# Designing a minibinder for flagellar FliJ

The target, bacterial flagellar protein FliJ: MQQKVFTLERVLHFRRETEKLRKLDFVTAKQEYELAEDRLRREEEAMERLNLEFMTKQIEGISALELQLYSDFFQKKSQDILCQREEVTTLDQTMVEKQDDLIAAATDKKMMEELKKKKIKAHEKVVAEKEQGFLDEIALRTKGLE

The starting binder, 70 residues long: SLTEEQKKEVKEAIKELKILIKKAKKSGNKVLYWRAQFELTFAQGILNGNLESNYGELIKAAKNLYKEAQ

Folding the sequences together gives this model.
Amino acid sequence: MQQKVFTLERVLHFRRETEKLRKLDFVTAKQEYELAEDRLRREEEAMERLNLEFMTKQIEGISALELQLYSDFFQKKSQDILCQREEVTTLDQTMVEKQDDLIAAATDKKMMEELKKKKIKAHEKVVAEKEQGFLDEIALRTKGLE
Amino acid sequence: SLTEEQKKEVKEAIKELKILIKKAKKSGNKVLYWRAQFELTFAQGILNGNLESNYGELIKAAKNLYKEAQ
């Protein structure tokens, strides 16, 4: 009885530590995803503002040199945004994988917690039944001394 | 200044760029939208007398954008 409970506690401790590590992995992946997603959104907003700036400069008059600079910048930025979108997709997939790992570790821990609860409840029932039998025996002896 | 043939070519490019912009809005393709809008602005400026010497660059860029949008 005591040796089985001690072994179960060691497994439960391991499961808790595993869950903590998977939680850290998930939080780290989520943070990387959120930072990349925020960066992409800000780059897309900057592109909208630069389009408006270019429209204004065209109306006011723009040199061929300025046109080339805008053209090169938009081309490079468009390619960078496409790469950033792929990066965000990859980080989302990694975050989902880490979430699945965390769920599995939490499930394993919960199963061991429920097993521990059942063993403790079963032991308490046995102890209570023995105590009741002892008290009943004492009551019979006391009644006989009257 | 632009010849009449060159003006027709720019106007045709404008029509095609507007089609690309509509497609980009429908598909949510923001990169295609920003690139097509840039070339549309360029083309409209050329018709208004701005950067007429860059006509060839516009036509080349518009054709390349259509190829990439396939």

The site is a mostly helical stretch of FliJ from Glu44 to Arg85, with a loop at Gly61 and Ile62. The binder meets it through its second helix and the following loop. All structures and effects on binding here are computed, not measured. Each round mutates the working design, the best binder so far, and is compared with it.

## Round 1: leucine in place of Val31, tyrosine in place of Gln37 and Glu57

The binder's Val31 rests against FliJ's Ser78, Ile81 and Leu82, while Gln37 and Glu57 only graze the target. Do larger side chains help?

Prediction: The variant ranks lower and is set aside. It has no reliable modelled pose, so the cause is unclear.

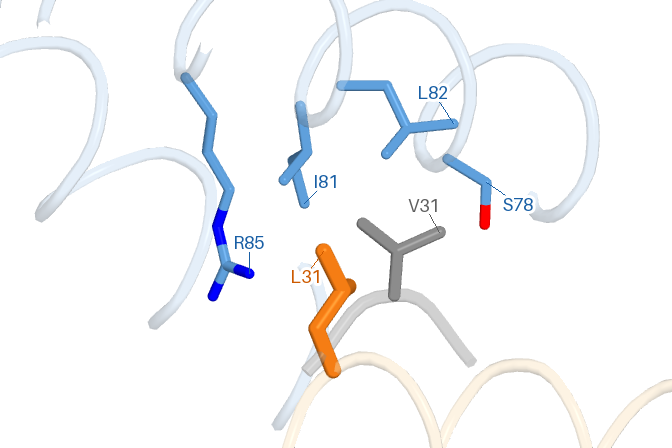
Leucine in place of Val31 near Ser78, Ile81 and Leu82, with the old side chain gray, the new orange and target residues blue. Here and below, any dashes link polar atoms that lie close in one sampled model; the discussion ignores those that don't recur across predictions.

## Round 2: methionine in place of Val31, isoleucine in place of Leu51, glutamate in place of Lys63

Besides Val31, this round alters loop residue Leu51, which touches FliJ's Gln58, Ile62 and Leu67, and Lys63, which has no steady contact. How does the complex respond?

Prediction: The mutations are predicted to stabilize it greatly, and all are kept. Met31 retains valine's partners, Ile51 trades Leu67 for Phe54, and the binder's Asn50 gains a backbone hydrogen bond with target Ile62. Better nonpolar fit is plausible, though no single mutation can be credited.

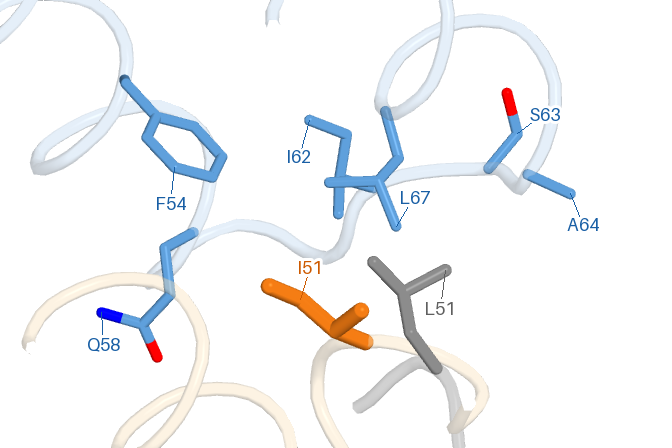
Isoleucine in place of Leu51, with target Phe54, Gln58, Ile62 and Leu67.

## Round 3: valine in place of Trp34

Trp34, on the second helix, lies against FliJ's Glu44, Met47, Phe74 and Ile81. Can a small nonpolar residue substitute?

Prediction: The variant is expected to be a much weaker binder, with no dependable pose. Valine probably cannot span the surface the indole ring covers.

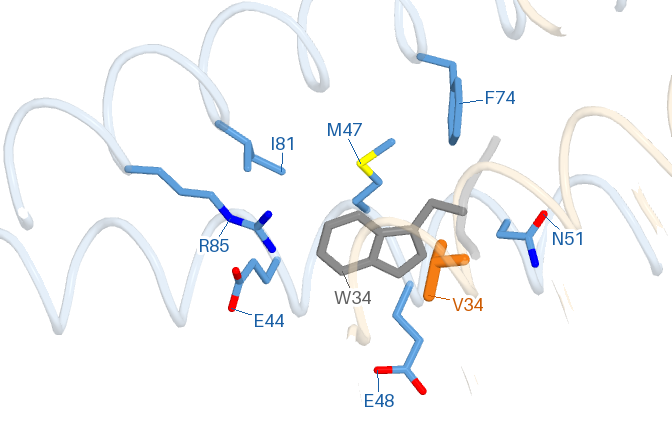
Valine in place of Trp34, with target Glu44, Met47, Phe74 and Ile81.

## Round 4: phenylalanine in place of Met31, glutamate in place of Phe38, asparagine in place of Thr41

Met31 covers FliJ's Ile81 patch. Further along the helix, Phe38 contacts target Phe54, Tyr70, Ser71 and Phe74, and Thr41 meets Phe54, Met55 and Gln58. What follows?

Prediction: The design scores far below the working one, and its placement is uncertain. A charge among aromatic rings is one likely culprit.

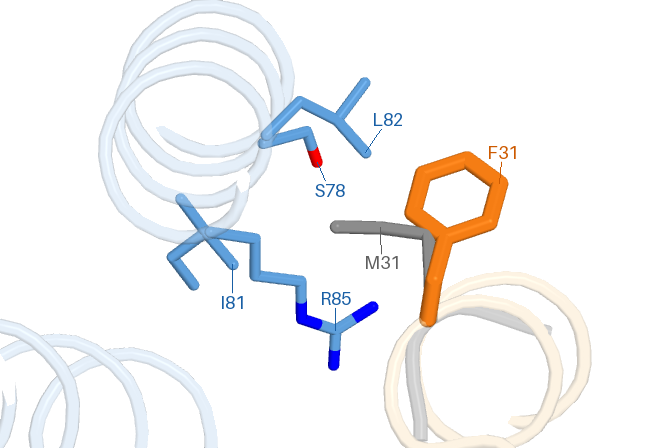
Phenylalanine in place of Met31, laid onto the earlier pose near target Ile81 and Leu82.

## Round 5: aspartate in place of Asn29, arginine in place of Tyr33, lysine in place of Arg35

Asn29 has no steady contact, Tyr33 brushes FliJ's Glu48, and Arg35 leans on its Phe74. Does rearranging charges matter?

Prediction: The set is predicted to boost binding and is carried forward. Arg33 forms a salt bridge with Glu48, the likeliest contributor, while Lys35 still touches Phe74 and Asp29 stays clear of the target.

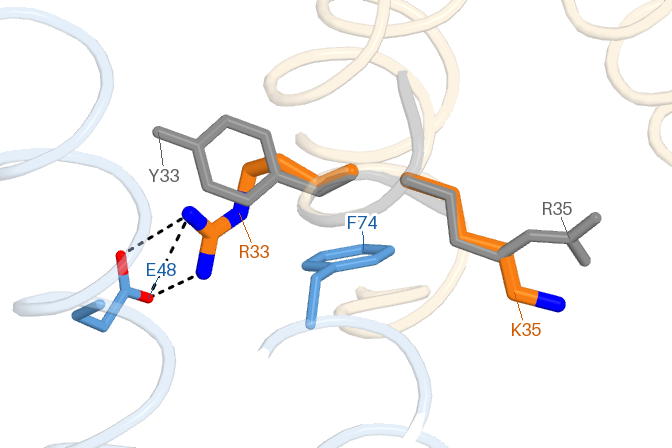
Arginine in place of Tyr33 and lysine in place of Arg35, with target Glu48 and Phe74.

## Round 6: glutamate in place of Trp34, valine in place of Gln37, tyrosine in place of Ile51

Trp34 now also hydrogen-bonds to FliJ's Glu48. Gln37 rests on target Asn51 and Met55, and Ile51 on Phe54, Gln58 and Ile62. How does this trio fare?

Prediction: It ranks far lower, without a trustworthy pose. Glu34 would remove the ring and face the target's Glu44 and Glu48, although the other mutations may contribute.

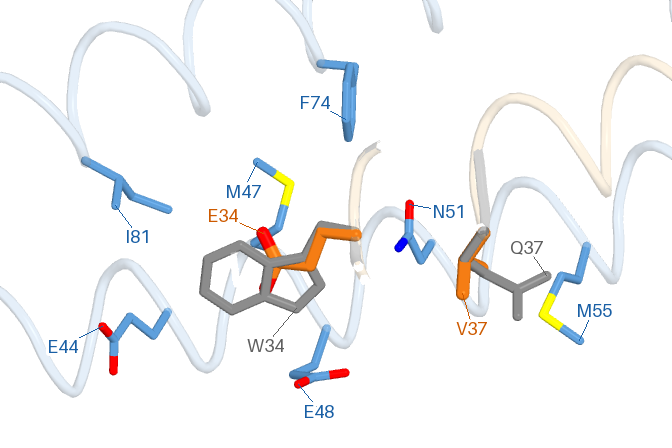
Glutamate in place of Trp34 and valine in place of Gln37, laid onto the earlier pose near target Glu44, Glu48 and Met55.

## Round 7: histidine in place of Phe38, aspartate in place of Thr41, arginine in place of Glu52

Phe38 and Thr41 share FliJ's Phe54, and loop residue Glu52 skims its Leu67. Do these replacements suit the surface?

Prediction: They are predicted to destabilize the complex severely, and no convincing pose emerges. Polar groups probably pay to shed water against this greasy patch.

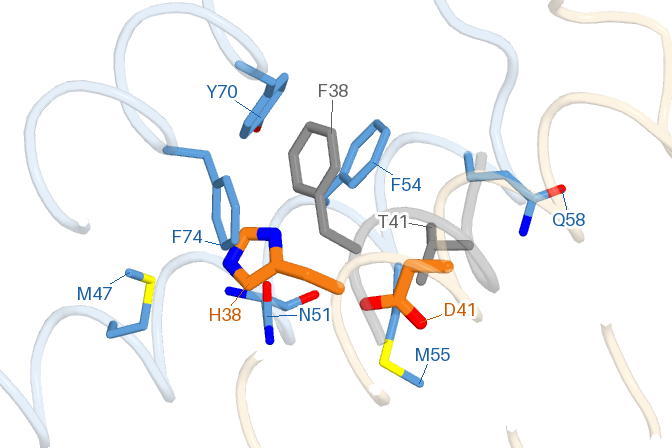
Histidine in place of Phe38 and aspartate in place of Thr41, laid onto the earlier pose near target Phe54, Met55 and Phe74.

## Round 8: glutamate in place of Gln37

Gln37 lies against FliJ's Asn51 and Met55. What does a similarly shaped acid do?

Prediction: It scores about level, and glutamine stays. Glu37 hydrogen-bonds to target Asn51 but sits near the like-charged Glu48, and the binder's Asn50 loses its bond with Ile62. These effects may cancel.

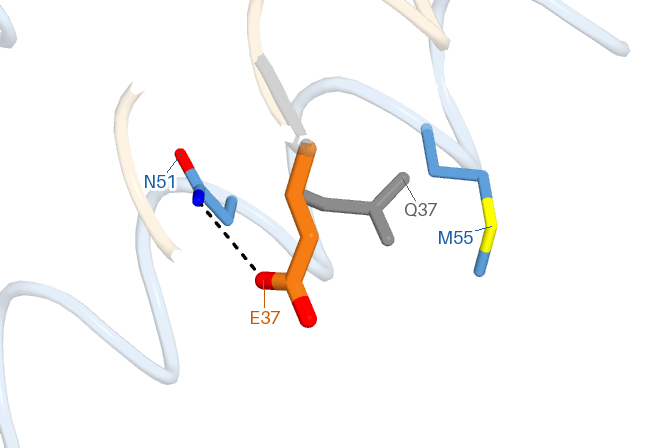
Glutamate in place of Gln37, with target Asn51 and Met55.

## Round 9: isoleucine in place of Phe42

Phe42, late in the second helix, touches FliJ's Phe54 and Leu67. Is its ring needed?

Prediction: The isoleucine variant is expected to be a stronger binder and becomes the working design. Ile42 keeps both partners, while the binder's Ile51 leaves Phe54. The contacts don't explain the gain, though a compact side chain may fit more easily.

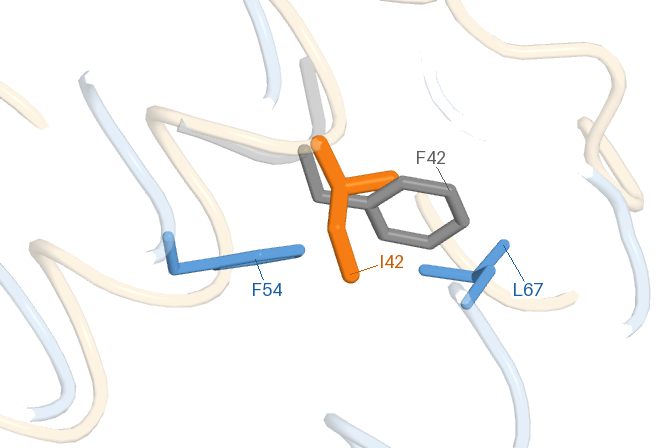
Isoleucine in place of Phe42, with target Phe54 and Leu67.

## Round 10: isoleucine in place of Met31, arginine in place of Lys35 and Ile42

Met31 contacts FliJ's Ser78, Ile81 and Leu82, Lys35 its Phe74, and Ile42 its Phe54 and Leu67. Which way does the ranking move?

Prediction: The variant ranks lower. Ile31 trades Ser78 for Arg85, Arg35 keeps Phe74, and Arg42 loses Phe54, perhaps because its charged tip suits that nonpolar spot poorly.

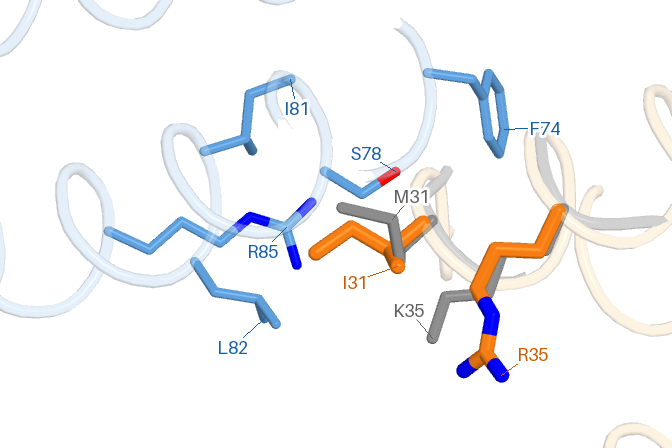
Isoleucine in place of Met31 and arginine in place of Lys35, with target Phe74, Ile81 and Arg85.

## Round 11: aspartate in place of Phe38

Phe38 sits among FliJ's Phe54, Tyr70 and Phe74. What happens when it alone changes?

Prediction: Aspartate is predicted to diminish binding sharply, leaving the pose unresolved. A short, charged side chain probably neither fills this aromatic cluster nor tolerates burial there.

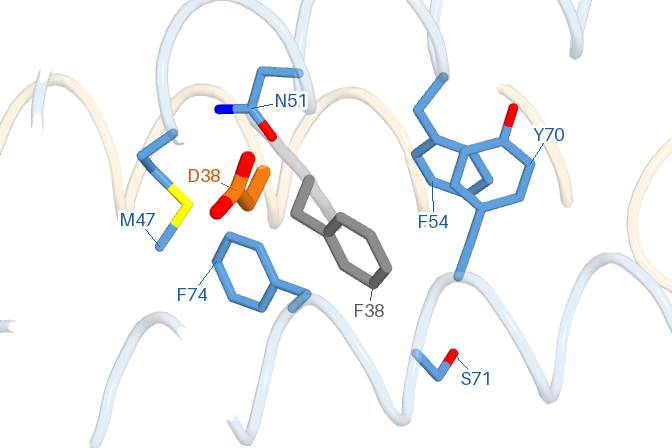
Aspartate in place of Phe38, laid onto the earlier pose near target Phe54, Tyr70 and Phe74.

## Round 12: asparagine in place of Phe38, phenylalanine in place of Ile51, valine in place of Glu52

Phe38 occupies the aromatic cluster, Ile51 touches FliJ's Gln58 and Ile62, and Glu52 grazes Ile62 and Leu67. Can a neutral amide and a greasier loop serve?

Prediction: The variant scores below the working design. Asn38 keeps Phe54 and Phe74 but loses Tyr70 and Ser71, Phe51 trades Gln58 for Leu67, and Val52 makes no steady contact. Thinner packing at position 38 may be responsible.

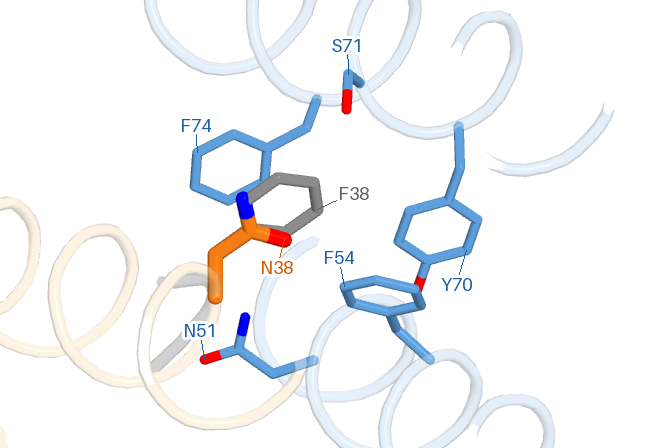
Asparagine in place of Phe38, with target Phe54, Tyr70, Ser71 and Phe74.

## Round 13: alanine in place of Ser27

Ser27, in the binder's first helix, has no steady target contact. Does its hydroxyl matter?

Prediction: The ranking is essentially unchanged, and serine stays. Alanine makes no lasting contact either, which probably explains the indifference.

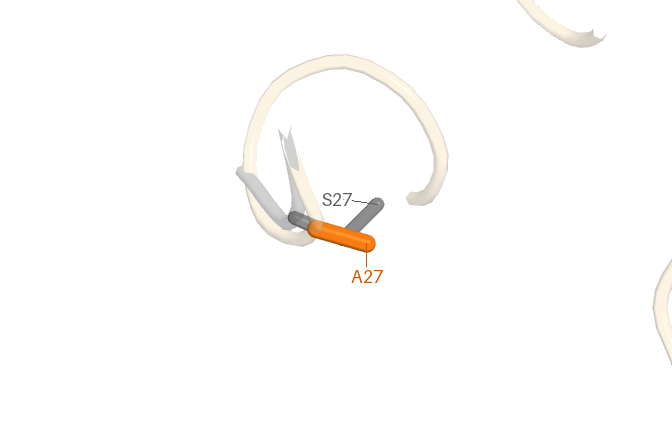
Alanine in place of Ser27, with no target residue close enough to draw.

## Round 14: phenylalanine in place of Arg33, serine in place of Thr41, methionine in place of Asn50

Arg33 pairs with FliJ's Glu48, Thr41 meets Phe54, Met55 and Gln58, and Asn50 hydrogen-bonds to the backbone of Gln58 and Ile62. What is the net effect?

Prediction: This is expected to be a weaker binder. The salt bridge disappears, Ser41 loses Gln58, and Met50 keeps the Ile62 bond but not the one to Gln58. Any of these losses could count.

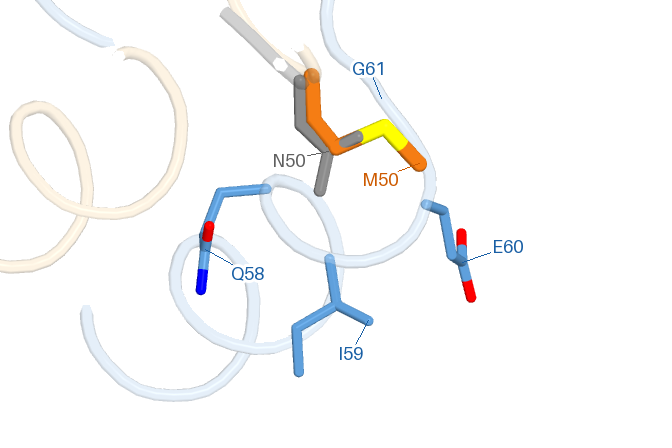
Methionine in place of Asn50, with target Gln58, Ile59 and Gly61.

## Round 15: alanine in place of Lys30, leucine in place of Met31, aspartate in place of Glu52

Lys30 forms a salt bridge with FliJ's Glu44, Met31 covers the Ile81 patch, and Glu52 skims the target. Do shorter side chains suffice?

Prediction: The design ranks lower. Ala30 cannot pair with Glu44 and Leu31 loses Ile81, both plausible costs, while Asp52 remains peripheral.

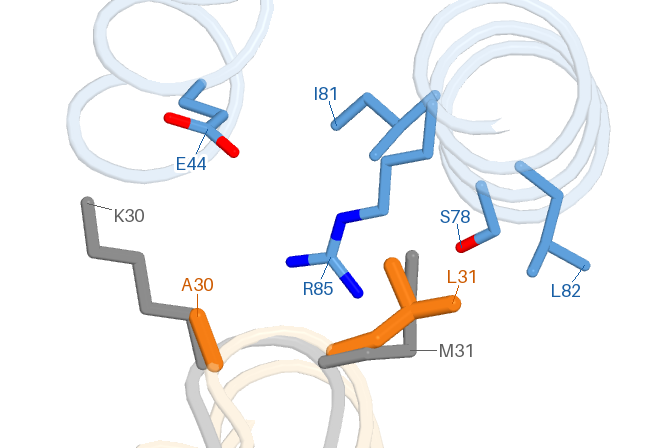
Alanine in place of Lys30 and leucine in place of Met31, with target Glu44, Ser78, Ile81 and Leu82.

## Round 16: methionine in place of Lys30 and Arg33, aspartate in place of Asn50

Lys30 and Arg33 pair with FliJ's Glu44 and Glu48, and Asn50 bonds to the target backbone. How does this shift in charge play out?

Prediction: The mutations are predicted to destabilize the complex greatly, and no credible pose is found. Methionine cannot form salt bridges, and aspartate lacks asparagine's hydrogen-bond donor, so several losses probably combine.

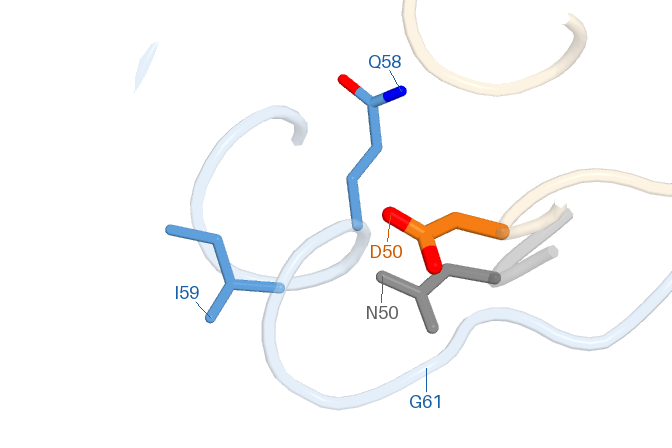
Aspartate in place of Asn50, laid onto the earlier pose near target Gln58, Ile59 and Gly61.

## What FliJ wants from a binder

The best design carries the mutations of rounds 2, 5 and 9. It scores far above the start, with a confidently modelled interface.

Its sequence: SLTEEQKKEVKEAIKELKILIKKAKKSGDKMLRWKAQFELTIAQGILNGNIESNYGELIKAAENLYKEAQ

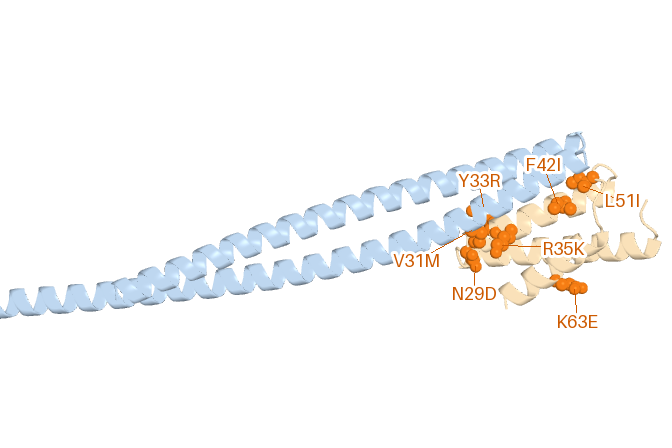
The final complex, with FliJ pale blue, the binder pale orange and side chains that differ from the start as orange spheres.

The predictions favor a core of large aromatics: binder Trp34 across target Met47, Phe74 and Ile81, and Phe38 among Phe54, Tyr70 and Phe74. These are the only positions where a lone mutation ranks far lower. Around them, the favored design sets the binder's nonpolar Met31 against FliJ's Ile81 and Leu82, Thr41 and Ile42 against Phe54, and Ile51 against Ile62.

At the edges, the predictions favor positive Lys30 and Arg33 facing the target's Glu44 and Glu48, and Asn50 bonding to its backbone, though this evidence comes from combined mutations. They argue against shrinking Trp34, putting polar or charged residues at binder position 38, and giving up the salt bridges.